Substitutions in a nanobody directed at a Lactobacillus helix-turn-helix protein

A helical surface that mixes greasy and charged side chains poses a chemical problem: a binder must cover the nonpolar groups without leaving polar ones cut off from water and unpaired. Here that surface belonged to a helix-turn-helix domain-containing protein from Lactobacillus, and the binder was a nanobody (VHH). All structures were modelled, and effects on binding were predicted from those models rather than measured.

Target sequence: MPIEERLEKTQKEIESEIRIAMLEKDTTQSQLAEDLNLSKNVVSEAVRGYNTPRAKKARKKIRRWLGMEESNE

Starting nanobody: QVQLVESGGGLVQAGGSLRLSCAASGIDLDDLYSAWYRQDPGKQRALVARIYDESTITYDDSVKGRFTISRDNAKNTVHLQMNSLKPEDTAVYYCNAIDLDKQKMYWGQGTQVTVSS

Numbering is sequential along each chain and follows no antibody scheme. The site comprised target K9, K12, E13, S16, R19, I20, L23 and E24. Initially, binder Y33 (CDR1) lay against S16 and I20, framework Y37 hydrogen-bonded to E24, and R50 (CDR2) touched I20 and formed a salt bridge with E24. In CDR3, I98 rested on I20, M105 on L23 and E24, and L100 on S16 and R19, with a backbone hydrogen bond to the latter. All substitutions were in the binder, and each mutant was made from and compared with the baseline, the best design up to that point.

The Y52S mutant was predicted to keep roughly the affinity of the baseline. Neither the ring nor the small hydroxyl side chain at this CDR2 position contacted the target steadily. Nearby binder E54 gained a salt bridge to target K12 without evident benefit, and the substitution was not retained.

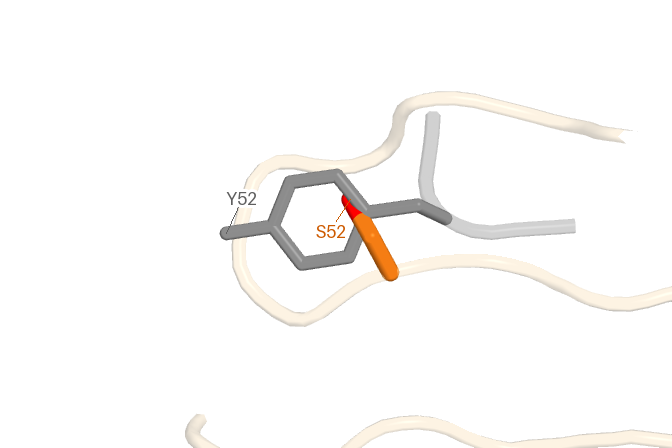
Y52S, with no target residue near enough to draw; in close-ups the old side chain is gray, the new one orange and target residues blue. The close-ups each come from a single predicted structure, whose polar contacts are dashed; the text follows the consensus of the predictions, so the two can differ.

Judged against the baseline, Y33L, R50Y, L100Y and M105T together conferred diminished predicted binding. The mutant could not be placed reliably on the target. All four positions had been in the interface, and tyrosine could not reproduce the charge pairing of R50 with target E24, but no single cause could be assigned.

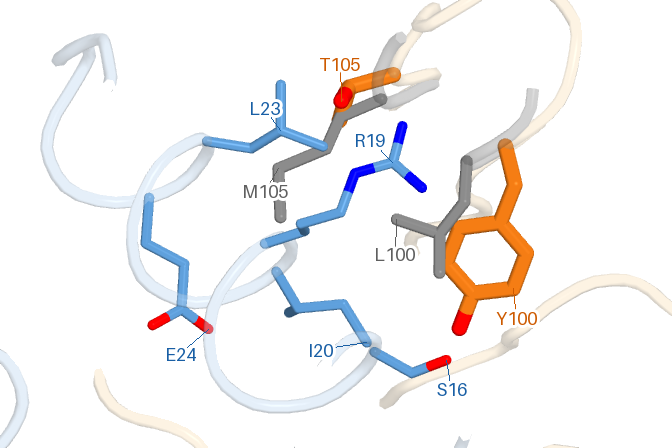
L100Y and M105T laid onto the baseline pose, with target S16, R19, I20, L23 and E24.

The combination of Y33F, I98L, L100V and M105F seemed to hurt binding in the model, and its docking was again uncertain. Every replacement was hydrophobic, which suggested that covering the target from S16 to E24 depended on side-chain shape as well as greasiness.

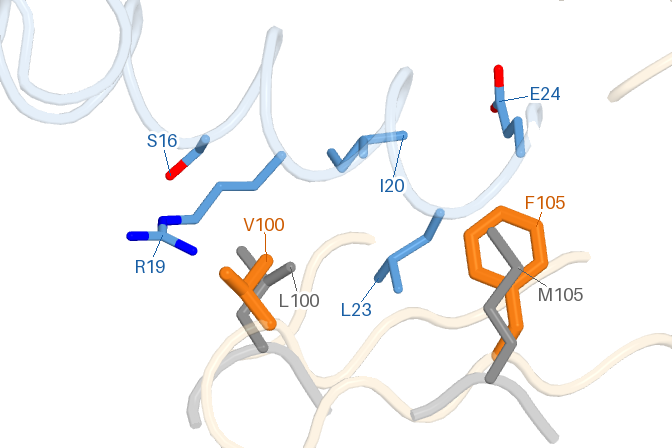
L100V and M105F with target S16, R19, I20, L23 and E24.

With D31G and Y33A in CDR1, computed binding went down. D31 had no lasting contact, whereas alanine removed the ring that covered target S16 and I20. Lost coverage was a possible cause in this background, although no dependable structure was obtained. The starting design remained the baseline.

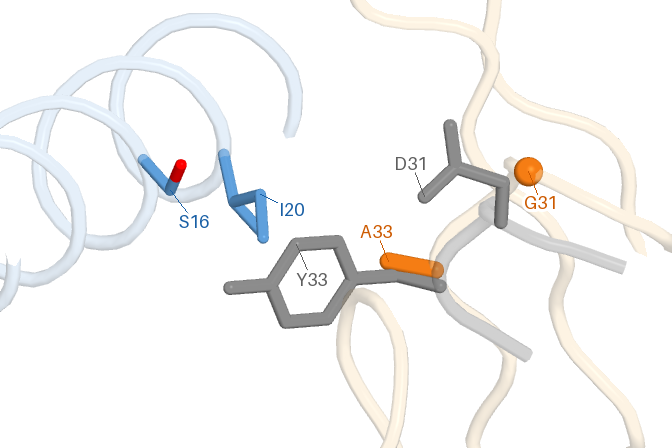
Y33A and D31G with target S16 and I20.

Following Q103N, predicted affinity increased. The CDR3 glutamine had only grazed target R19 and L23, while asparagine, one methylene shorter, settled against L23. The shorter amide may have fitted the helix surface more easily, and this mutant became the baseline.

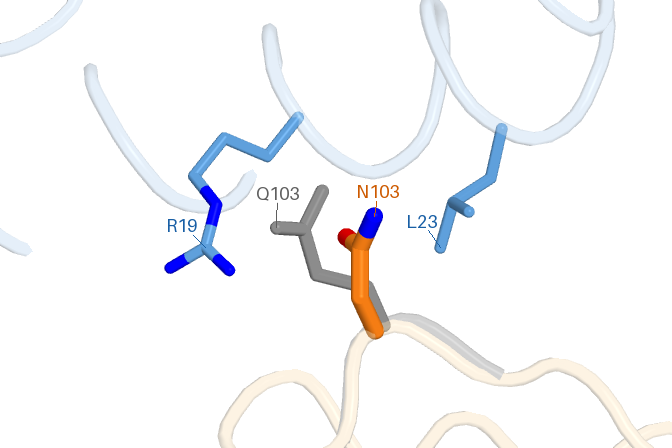
Q103N with target R19 and L23.

Carrying I98H and M105P, the binder was predicted to interact far more weakly than the baseline, and no trustworthy complex emerged. Histidine put a polar ring where isoleucine had met target I20. Proline removed the flexible chain over L23 and E24 and constrained the backbone. Either could have contributed.

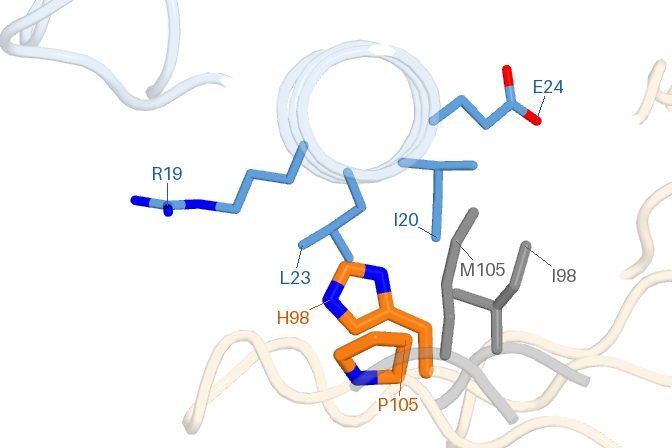
M105P and I98H with target R19, I20, L23 and E24.

The I98V mutant was predicted to gain affinity. Valine kept the contact with target I20, so the contacts alone did not explain the improvement. One inference was that a smaller branched side chain sat more comfortably there. V98 was carried forward.

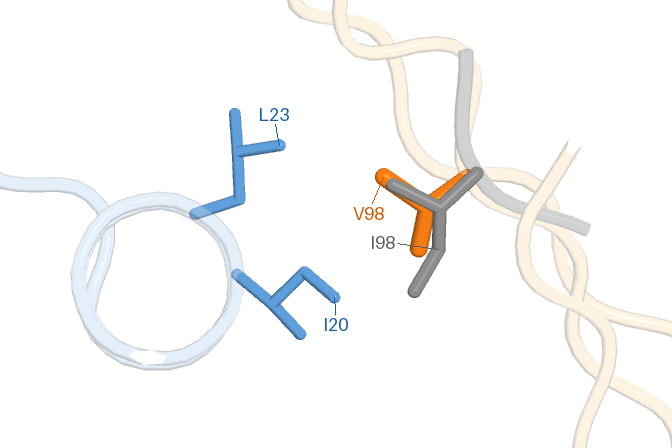
I98V with target I20 and L23.

Relative to this baseline, Y33F conferred diminished predicted binding. Y33 now hydrogen-bonded to target S16, and phenylalanine lost that bond while still lying against S16 and I20. A ring in this position probably fared better with a hydroxyl to satisfy the serine beside it. Tyrosine was kept.

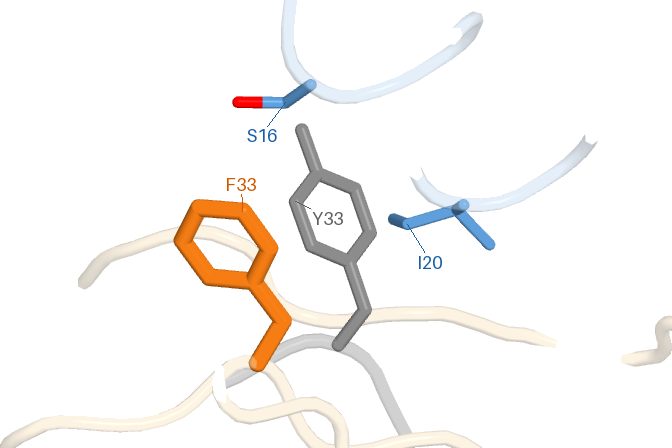
Y33F with target S16 and I20.

The reversion N103Q seemed to hurt modelled binding. Here both amides only skimmed target R19 and L23, so the contacts offered no explanation, but the preference for asparagine agreed with the earlier comparison. N103 stayed.

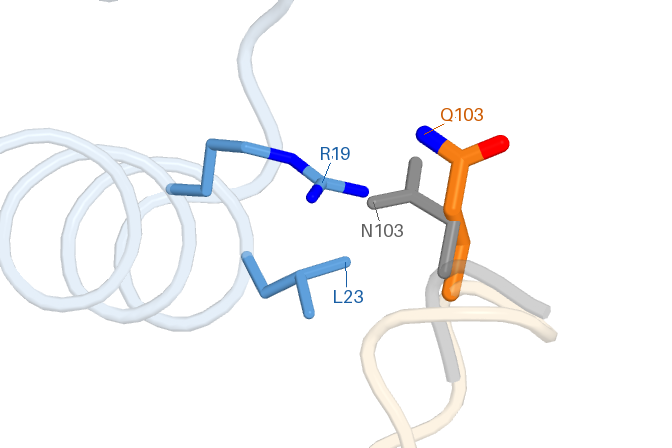
N103Q with target R19 and L23.

With Y33S, S55D, N103H and K104R, computed binding went down sharply and the binder's placement was unresolved. Serine gave up the ring over target S16 and I20. The other positions had been peripheral, with binder S55 brushing K9, N103 brushing R19 and L23, and K104 brushing L23. Their effects could not be separated.

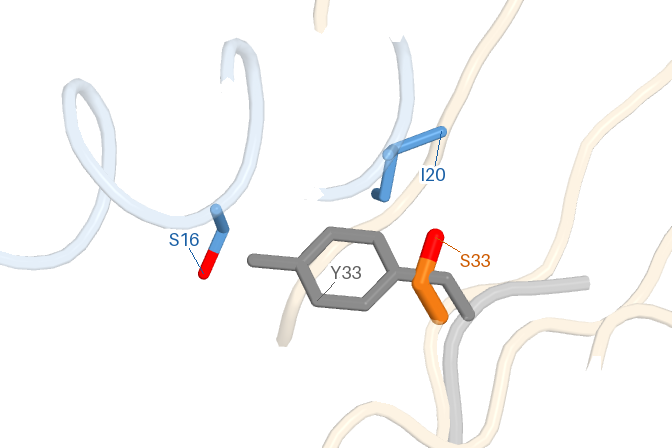
Y33S with target S16 and I20.

Following D28T, Y52S, D53P and K102R, predicted affinity increased. None of these positions touched the target steadily before or after, and the hydrogen bond from binder Y33 to target S16 was lost, so contacts did not account for the gain. Proline may have stiffened CDR2, or removing two aspartates may have suited a site bearing glutamates. Y52S alone had earlier been neutral. All four entered the baseline.

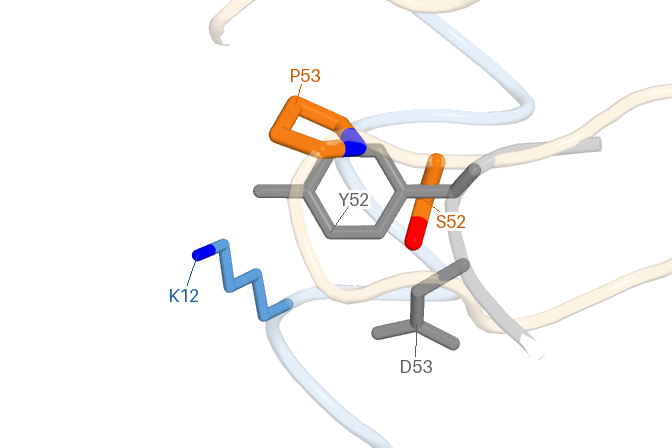
Y52S and D53P with target K12.

Carrying S55G, the binder formed a predicted interaction that about matched the baseline. Neither residue engaged the target consistently. The salt bridge from binder R50 to target E24 disappeared, which suggested that this pair was dispensable. The baseline was unchanged.

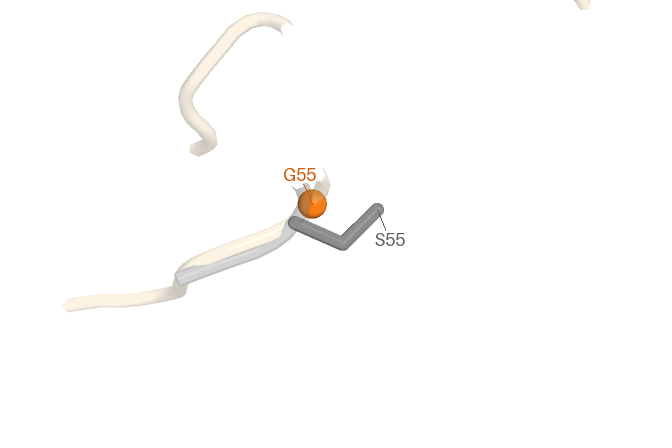
S55G, with no target residue near enough to draw.

The mutant combining L32I, S52F, E54D and V98I was predicted to lose much affinity. Binder E54 had formed a salt bridge with target K12, which the shorter aspartate apparently could not reach. Position 98 still met I20 but had regained the previously less favored isoleucine, while positions 32 and 52 stayed out of steady contact. The changes at 54 and 98 were plausible contributors, though neither was isolated here.

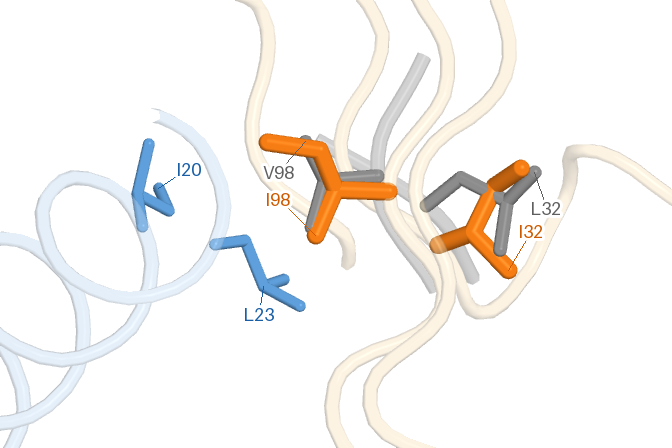
V98I and L32I with target I20 and L23.

Judged against the baseline, E54Y, T56E, N103W and M105D conferred greatly diminished predicted binding. Tyrosine traded the salt bridge to target K12 for a glancing contact, and E56 brought a negative charge against target E13. Tryptophan reached M22 and L23 but gave up a hydrogen bond that N103 now made to R19, and D105 set a carboxylate on nonpolar L23. Binder L100 gained contact with I20 but lost its backbone bond to R19, and the R50 salt bridge vanished. The new nonpolar contacts presumably could not offset the poorer polar pairing.

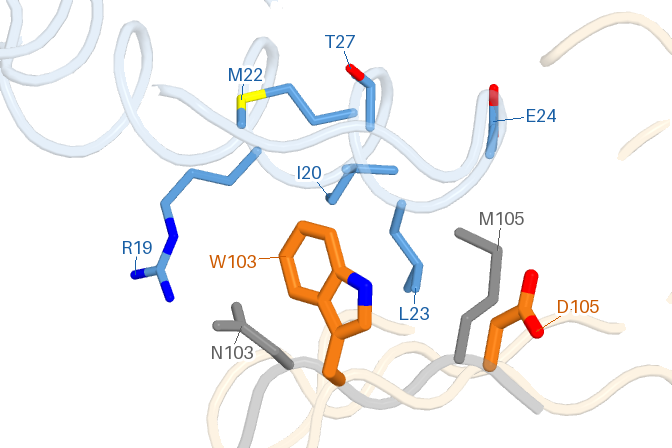
N103W and M105D with target R19, I20, M22, L23, E24 and T27.

D31G and Y33A, tested again on the current baseline, seemed to help binding in the model. G31 made no steady contact and A33 scarcely reached target I20, but binder P53 now rested on S16, and E54 lay along K12 and E13. Removing the ring may have let the altered CDR2 approach the helix, an option perhaps unavailable when this pair weakened the starting design. Both substitutions were adopted.

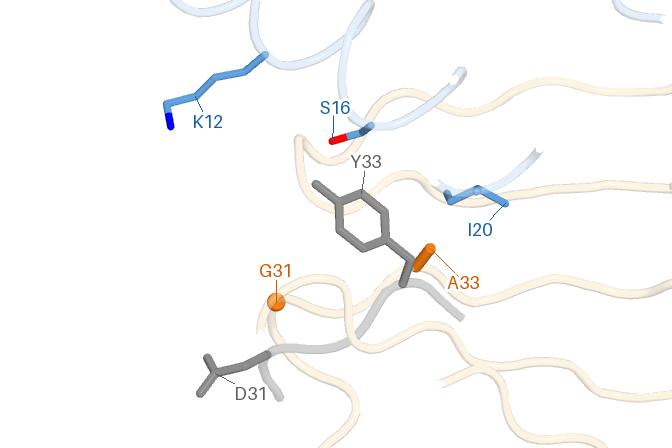
Y33A and D31G with target K12, S16 and I20.

With A33D, P53Y, L100F and N103S, computed binding went down steeply, and the model gave no credible docking. Aspartate introduced charge near target I20, bulky rings replaced the proline on S16 and the leucine on S16 and R19, and serine shortened the side chain bonded to R19. Any of these might have disturbed the fit.

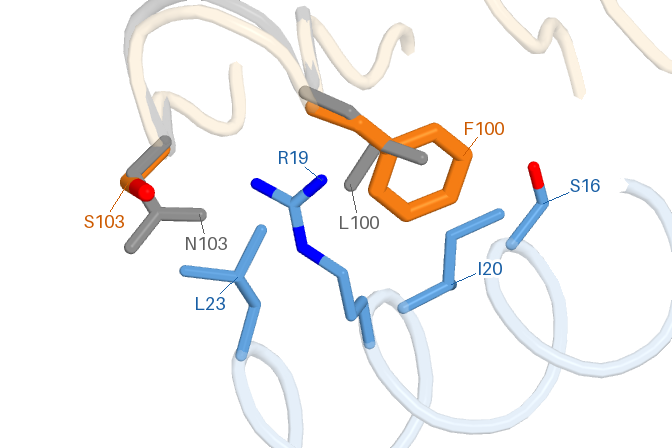
L100F and N103S laid onto the baseline pose, with target S16, R19, I20 and L23.

Following E54K, predicted affinity decreased greatly. The glutamate had lain against target K12 and E13 and hydrogen-bonded to S16. Lysine lost these interactions and put a positive charge near K12, and binder P53 also left S16. Repulsion probably helped displace CDR2, and glutamate was kept.

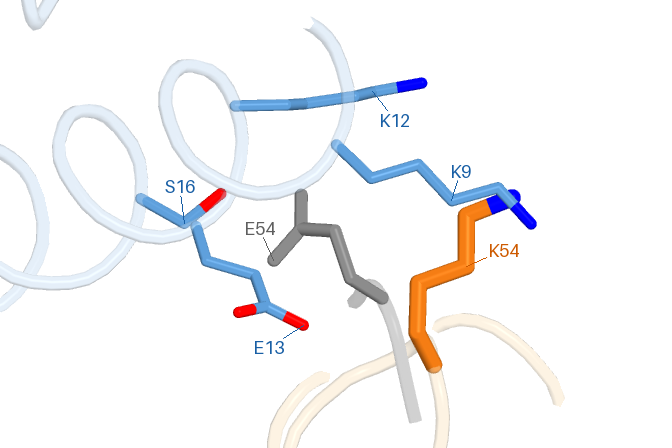
E54K with target K9, K12, E13 and S16.

The best design carried D28T, D31G, Y33A, Y52S, D53P, I98V, K102R and Q103N. It was predicted to bind far better than the starting nanobody, with moderate confidence in the modelled interface.

Final sequence: QVQLVESGGGLVQAGGSLRLSCAASGITLDGLASAWYRQDPGKQRALVARISPESTITYDDSVKGRFTISRDNAKNTVHLQMNSLKPEDTAVYYCNAVDLDRNKMYWGQGTQVTVSS

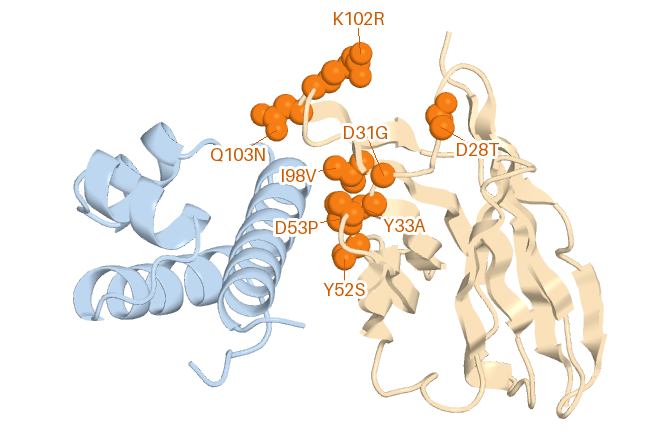
The whole final complex, with the target pale blue, the binder pale orange and side chains that differ from the start as orange spheres.

Overall, the predictions favored compact nonpolar side chains over the middle of the site, flanked by matched polar groups. Binder V98 and R50 covered target I20, with valine preferred to isoleucine, while P53 and L100 covered S16. Target R19 was held by the L100 backbone and by N103, where the short amide outperformed glutamine. At one end, E54 lay along K12 and E13 and bonded to S16, and T56 offered a neutral hydrogen bond to E13. At the other, Y37 bonded to E24 and M105 lay against it, although Y37 was never varied and M105 changed only alongside other substitutions.

Position 33 depended on context: tyrosine was preferred to phenylalanine, and alanine, together with G31, was favored only in the later background that included P53. The clearest feature to avoid was a positive charge at position 54, facing target K12. Acids near target E13, I20 or L23, and bulky rings at positions 53, 100 or 103, also appeared unfavorable, but that evidence came only from mutants with several substitutions.